Mutational analysis of a nanobody designed against a bacterial M15C peptidase domain

The starting design was a 121-residue nanobody that sat against a bacterial peptidase M15C domain-containing protein, using all three complementarity-determining regions (CDRs) and part of its framework. All structures and effects described here were computed, and none was measured by experiment.

The target sequence was: MRPELRQAYASALLRWLQNPALARLGRPIVTEGYRSAAEQDALYAQGRTKPGRIVTYKQGGASKHNRQPAEALDVAFMLSNGQVSWSAELLRRFAQLMKQANPAIRWGGDWPQFRDRPHFEL

The starting nanobody was: QWQLVESGGGLVQAGGSLRLSCTASGFPVSRVLTGWYRQTAGNEREWVALILRTGEIVYADSVKGRFTISRDNAKNTVYLQMNSLKPEDTAVYYCTAHPLYPYPGTSEQYWGQGTPVTVSS

Predicted complex (target, then binder):
């Protein structure tokens, strides 16, 4: 993972944990960093040549996750009860902290089509 | 078919140690969230220790410092080393795997059959 992206995540995570109202709800976890071109092609096949819904429009090598070092990461939350959540509100709050840590960060939740709220990239 | 098979549970005296194993088939443990939950009689499953796809590890406060989770990708196996066991650790321990796809309803959390651990005083 690119150092700038890792540093932004570490800074946003620290700010999250230092806010008792947010920390009480749970904490962010990184669900994906680097993804190989072959893994990307497997995701691309979903909803096309394999069952399931479409989860990406990028073929292998075209995703920021496929870069070495990776230029993207995905985030979810581990709630206080131990469950993993993709809450839109928690992701929106974390996106604010990520952008504050590094203004070059782009959040997939801001995309007008095929919104990808877990996704953060440089 | 995604499958998880736990082993290593049993009866142990307080202060003792056990090592739980969870062997996965149908997917590589390195590509999913894996870890351990436990359930005591009459209660809901509670989280114990998790390893993320990135290798990040998270422990419940009640086990931090006493339990160690690890992963052997070559054997496709996840371990839970439990030290300094207390009677309160008595539970059925479940291995879990979660594919962590970002779209609700497109992924399921998978569980093993459970392995009982009894810590006697």
């Amino acid at each position: 993972m690119r150092p700038e992206l890792r540093q932004a995540y570490a800074s946003a995570l620290l700010r999250w944990l230092q806010n008792p109202a947010l920390a009480r709800l749970g904490r962010p976890i990184v669900t994906e960093g680097y993804r190989s071109a072959a893994e990307q092609d497997a995701l691309y096949a979903q909803g096309r040549t394999k069952p399931g819904r479409i989860v990406t429009y990028k073929q292998g090598g075209a995703s920021k996750h496929n870069r070495q070092p990776a230029e993207a990461l995905d985030v979810a939350f581990m709630l206080s009860n131990g469950q993993v959540s993709w809450s839109a509100e928690l992701l929106r709050r974390f996106a604010q902290l990520m952008k504050q840590a590094n203004p070059a960060i782009r959040w997939g939740g801001d995309w007008p089509q095929f919104r990808d709220r877990p996704h953060f990239e440089l | 078919q995604w499958q998880l098979v736990e082993s290593g549970g049993g009866l142990v005296q307080a202060g003792g140690s056990l090592r739980l194993s969870c062997t996965a088939s149908g997917f590589p443990v390195s590509r999913v969230l894996t870890g351990w939950y436990r359930q005591t009689a009459g209660n809901e499953r509670e989280w114990v220790a998790l390893i993320l796809r990135t290798g990040e590890i998270v422990y419940a406060d009640s086990v931090k410092g006493r339990f160690t989770i690890s992963r052997d990708n070559a054997k496709n196996t996840v371990y839970l080393q439990m030290n300094s066991l207390k009677p309160e650790d008595t539970a059925v321990y479940y291995c879990t795997a979660h594919p962590l796809y970002p779209y609700p309803g497109t992924s399921e959390q998978y569980w093993g059959q459970g392995t009982p651990v009894t810590v006697s005083s």

Numbering is sequential along each chain and follows no antibody scheme. CDR1 reached the target's Glu32 and Glu39, while CDR2 lay along the stretch from Arg27 to Glu32. The framework met the target around Met78 and Gly82, and CDR3 extended to its loop residues Arg53, Val55, Trp86 and Pro118.

The first trial, Glu56Phe, replaced a CDR2 glutamate that formed a salt bridge with target Arg27. It was predicted to make the nanobody a looser binder than the baseline, meaning the best design so far, on which each trial was built. The variant could not be placed reliably, so it was unclear whether the missing charge or the added ring was responsible.

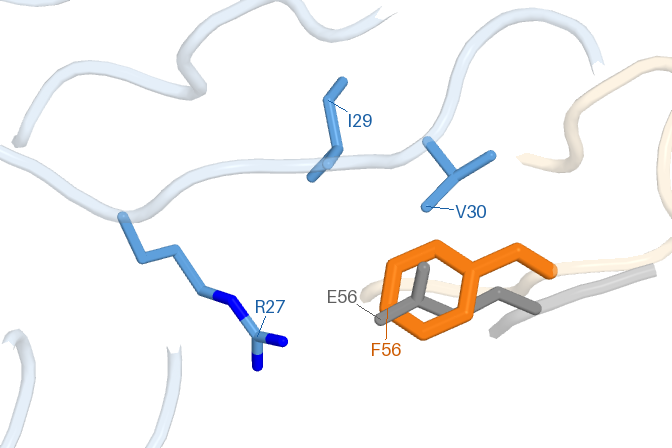
Glu56Phe is shown with the old side chain in gray, the new one in orange, and target Arg27, Ile29 and Val30 in blue. These views use one predicted model apiece and draw its polar contacts as dashes; only those that persist from model to model count as bonds in the text.

In CDR1, Arg31Tyr changed an arginine that paired with target Glu32 and Glu39. The variant was computed to bind worse. No dependable pose emerged, but a neutral ring probably suited these carboxylates less well than a flexible, positive side chain.

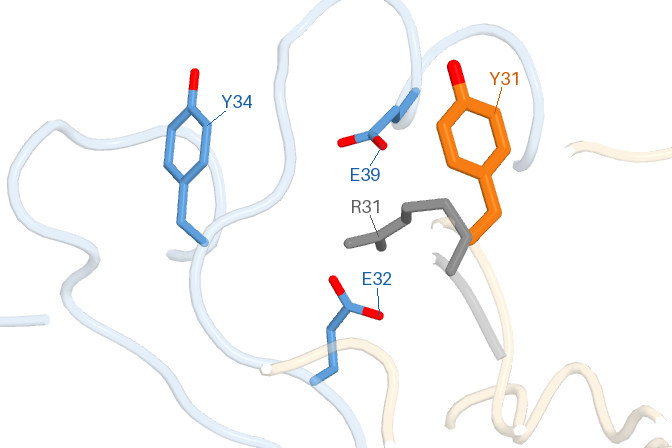
Arg31Tyr is shown with target Glu32, Tyr34 and Glu39.

The binder's Arg53, in CDR2, lay against target Thr31 and formed a salt bridge with Glu32. Arg53Leu came out a loser for predicted binding. Its placement was uncertain, although leucine's inability to pair with glutamate offered a plausible explanation.

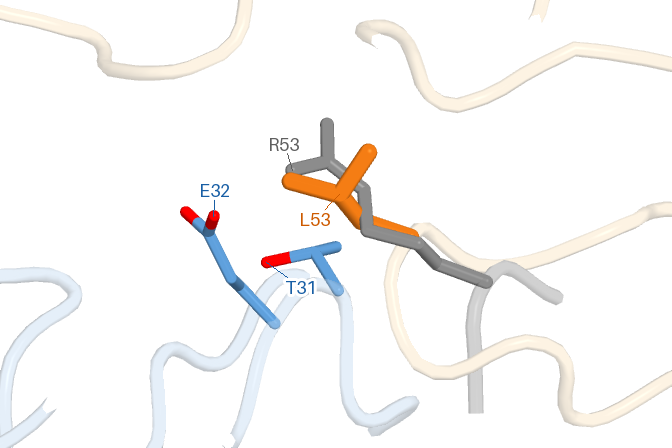
The binder's Arg53Leu is shown with target Thr31 and Glu32.

Leu52Tyr altered the neighbouring residue, which rested on target Ile29 and Val30. This amounted to a downgrade in modelled binding, and the starting design remained the baseline. There was no trustworthy structure to inspect, but tyrosine may have been too bulky for this spot on the strand.

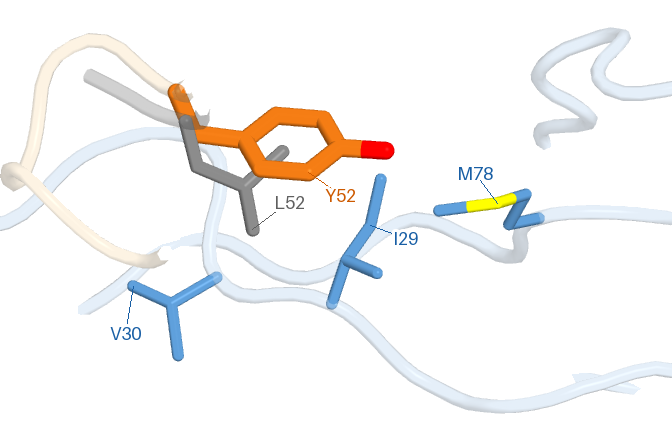
Leu52Tyr is shown with target Ile29, Val30 and Met78.

Gly105Tyr added a side chain at a CDR3 position that had no persistent contact with the target. The computed verdict was that it stabilized binding, and it entered the baseline. The tyrosine packed against target Trp86 and Pro118 and hydrogen-bonded to Asp74 and Asp116, while binder Pro102 left Pro118. A ring tipped with a hydroxyl appeared well matched to this nonpolar surface bordered by acids.

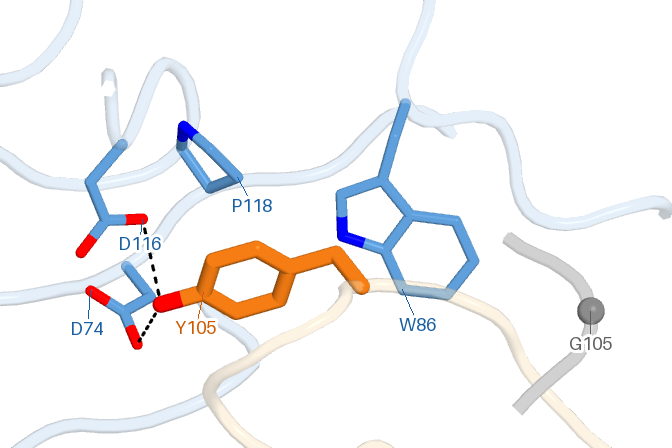
Gly105Tyr is shown with target Asp74, Trp86, Asp116 and Pro118, the old binder being laid onto the new pose.

Arg31Thr returned to the CDR1 arginine, which in the new baseline formed a salt bridge only with target Glu39. The mutation was expected to give a looser binder. The complex could not be modelled with confidence, but the shared result for large tyrosine and small threonine suggested that charge mattered here.

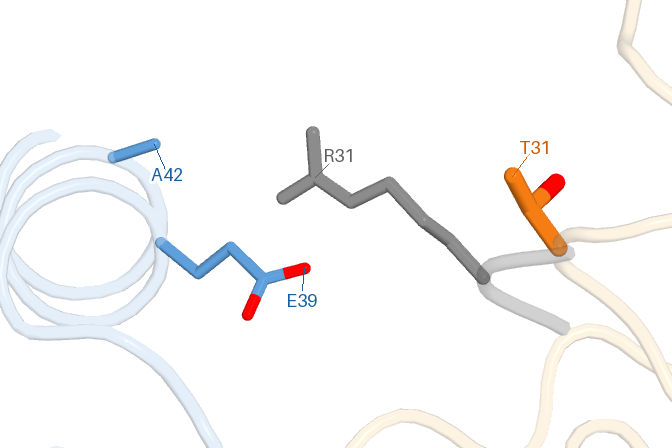
Arg31Thr is shown with target Glu39 and Ala42.

Val58His replaced a CDR2 valine that touched target Arg27. The nanobody was predicted to bind better, and the mutation was kept. Histidine retained that contact and also reached target Ile29 and Met78, so its ring probably covered the strands more fully. Binder Trp47 gained contact with target Asn81, while binder Glu56 lost its salt bridge to Arg27, which was evidently dispensable in this setting.

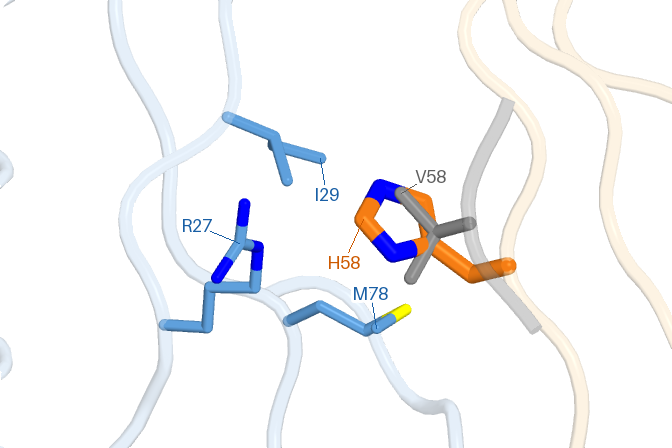
Val58His is shown with target Arg27, Ile29 and Met78.

In CDR3, His98Thr changed a residue that leaned on target Trp86. It was a winner for predicted binding and joined Tyr105 and His58 in the baseline. Threonine itself made no lasting contact, but binder Ser107, Pro102 and Thr54 now met target Trp86, Val55 and Val30, respectively. Packing was lost between binder Arg31 and target Glu39, and between binder Tyr101 and target Leu43. The benefit seemed indirect, perhaps because a smaller residue let the loop settle differently.

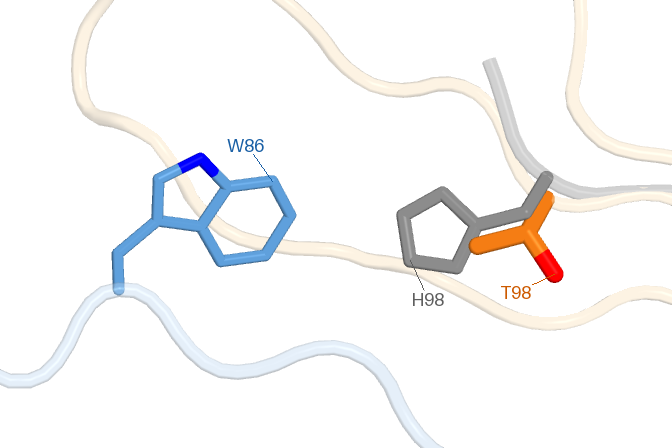
His98Thr is shown with target Trp86.

Thr106Ser removed a methyl group from a CDR3 residue that hydrogen-bonded to target Arg53. The mutation was essentially neutral for modelled binding and was not kept. Serine only grazed target Arg53 and Trp86. Binder Arg31 regained its packing against target Glu39, possibly offsetting the contacts that binder Leu50 and Tyr103 lost with target Met78 and Val55.

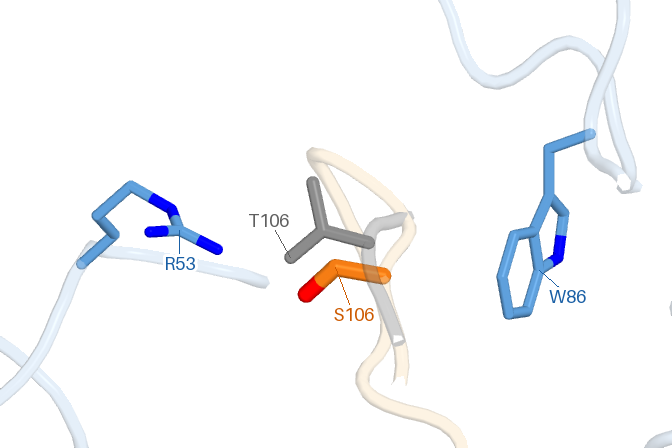
Thr106Ser is shown with target Arg53 and Trp86.

Tyr105Thr replaced the tyrosine that now lay against target Trp86, Asp116 and Pro118 and hydrogen-bonded to Asp116. The prediction was a large destabilization of binding. Threonine merely brushed Trp86, binder Pro102 lost target Val55, and the bond from binder Thr106 to target Arg53 disappeared. A hydroxyl was apparently of little use without the ring's reach and surface.

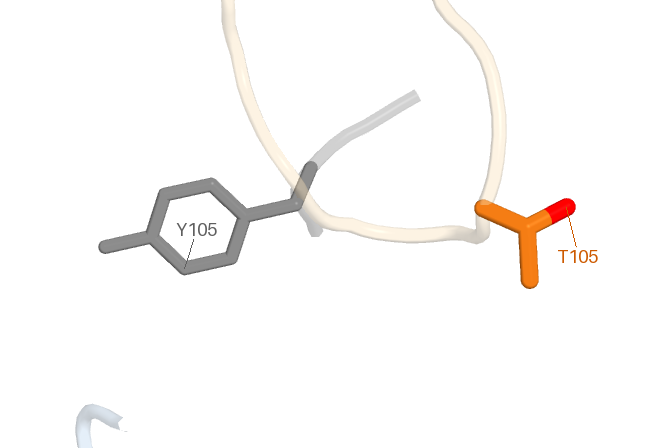
Tyr105Thr is shown with the old binder laid onto the new pose and no target residue close enough to draw.

Tyr101Ser changed another CDR3 tyrosine, one in contact with target Val55. It was predicted to make the nanobody a far looser binder. Serine had no consistent partner on the target, and binder Thr106 again lost its hydrogen bond. The ring probably filled space and supported the loop more than its modest direct contact implied.

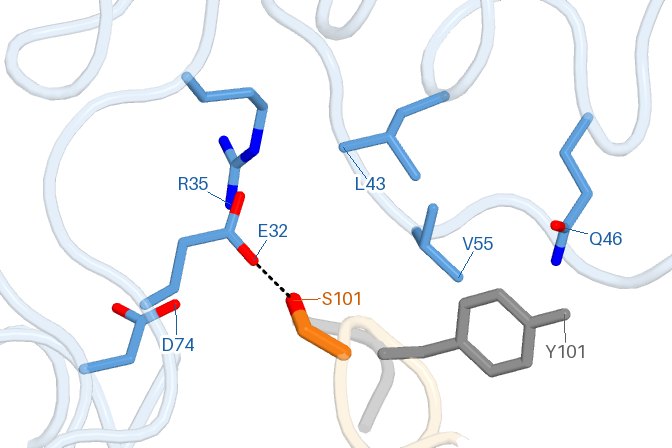
Tyr101Ser is shown with target Glu32, Arg35, Leu43, Gln46, Val55 and Asp74.

Pro104Gln replaced a CDR3 proline that rested against target Arg53. The variant was computed to bind worse. Glutamine scarcely reached that arginine, and binder Pro102, Tyr105 and Thr106 also lost interactions. Because proline restricts the backbone, these scattered losses suggested that it had helped to hold the loop's shape.

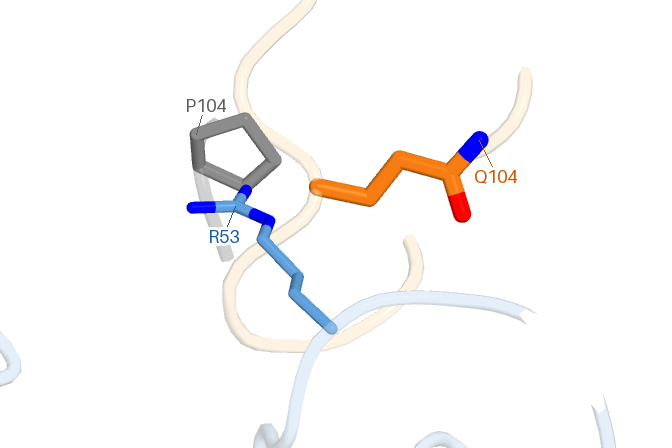
Pro104Gln is shown with target Arg53, the old binder being laid onto the new pose.

Leu100Gln put an amide in place of a CDR3 leucine nestled among target Thr31, Val84 and Trp86. It was a heavy loser for predicted binding. Glutamine still touched Thr31 and Trp86 and even hydrogen-bonded to Thr31, but it ceded Val84 to binder Leu33, and binder Leu50, Tyr103 and Thr106 lost interactions. The new bond probably could not repay the cost of burying a polar group in a largely hydrophobic site.

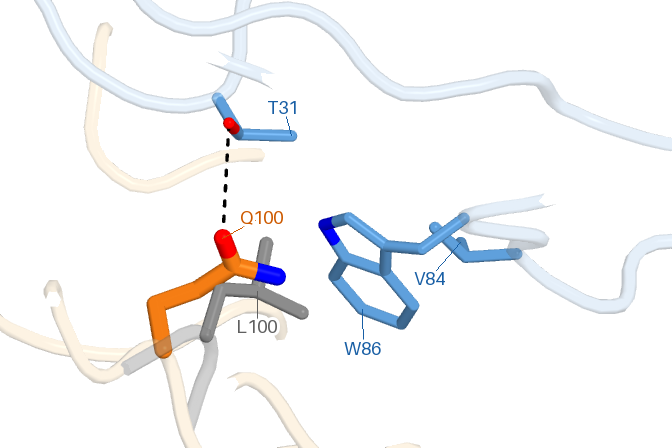
Leu100Gln is shown with target Thr31, Val84 and Trp86.

Tyr101Asn revisited the tyrosine beside target Val55. This was a downgrade in expected binding, though less severe than with serine. Asparagine kept the Val55 contact, but binder Leu100 lost target Val84 and binder Thr106 lost its hydrogen bond. Touching Val55 thus seemed insufficient without the bulk of the ring.

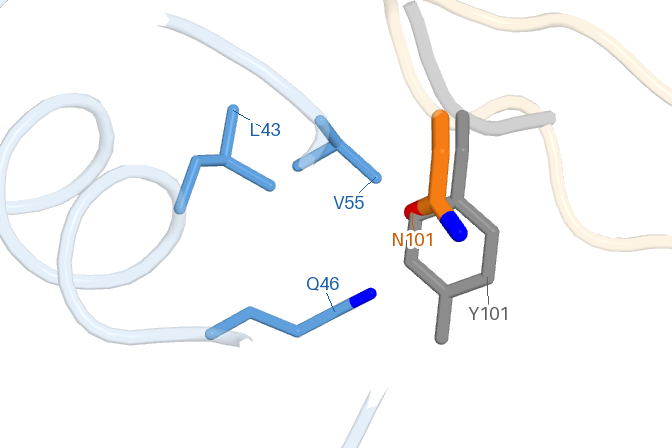
Tyr101Asn is shown with target Leu43, Gln46 and Val55.

Tyr105Gly restored the starting residue where tyrosine engaged target Trp86, Asp116 and Pro118. The computed verdict was that it strongly destabilized binding. Glycine made no sustained contact, and the bond from binder Thr106 to target Arg53 was lost, supporting the inference that the tyrosine still anchored CDR3.

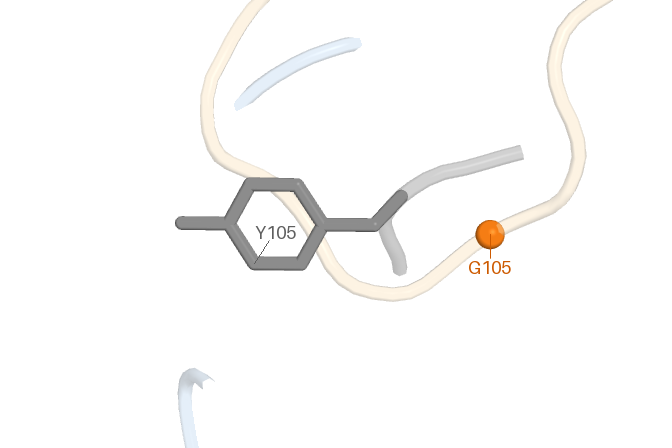
Tyr105Gly is shown with the old binder laid onto the new pose and no target residue near enough to draw.

His58Trp enlarged the CDR2 ring that covered target Arg27, Ile29 and Met78. It was predicted to give a looser binder than the baseline. Tryptophan touched the same residues and binder Tyr101 gained target Gln46, but framework Trp47 lost target Met78. The larger ring may have crowded its neighbour, making histidine a better fit than either valine or tryptophan.

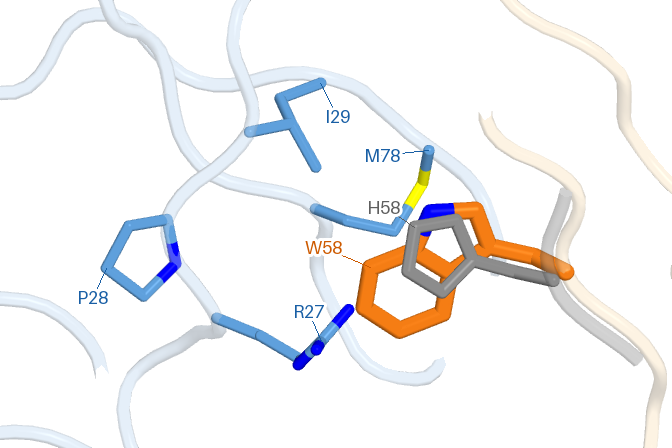
His58Trp is shown with target Arg27, Pro28, Ile29 and Met78.

The best design overall combined Val58His, His98Thr and Gly105Tyr. It was predicted to bind far better than the starting design, although its interface was modelled with only moderate confidence.

Its sequence was: QWQLVESGGGLVQAGGSLRLSCTASGFPVSRVLTGWYRQTAGNEREWVALILRTGEIHYADSVKGRFTISRDNAKNTVYLQMNSLKPEDTAVYYCTATPLYPYPYTSEQYWGQGTPVTVSS

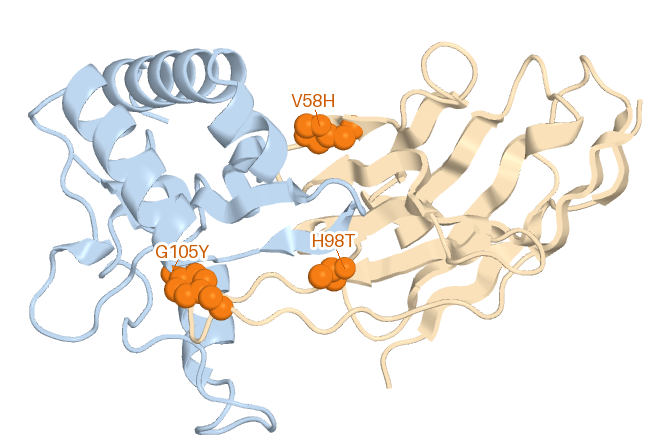
The final complex is shown with the target in pale blue, the binder in pale orange, and the side chains that differ from the start as orange spheres.

Against this target, the predictions favor an interface carried chiefly by CDR3: a tyrosine at 105 reaching target Trp86, Asp116 and Pro118, a hydrophobic leucine at 100 against Val84 and Trp86, and a bulky tyrosine at 101 beside Val55. They also prefer proline at 104 and threonine over histidine at 98, while 106 accepts threonine or serine. Along the target's strands, they favor leucine at 52 and a medium-sized ring at 58. Arginine is preferred at binder position 53, facing target Glu32 and Glu39. Binder Arg31 and Glu56 also outperformed their replacements, though neither contacted the target in the final model. The changes to avoid are oversized rings in CDR2, removal of either arginine and, above all, shrinking the tyrosines at 101 and 105 or making position 100 polar.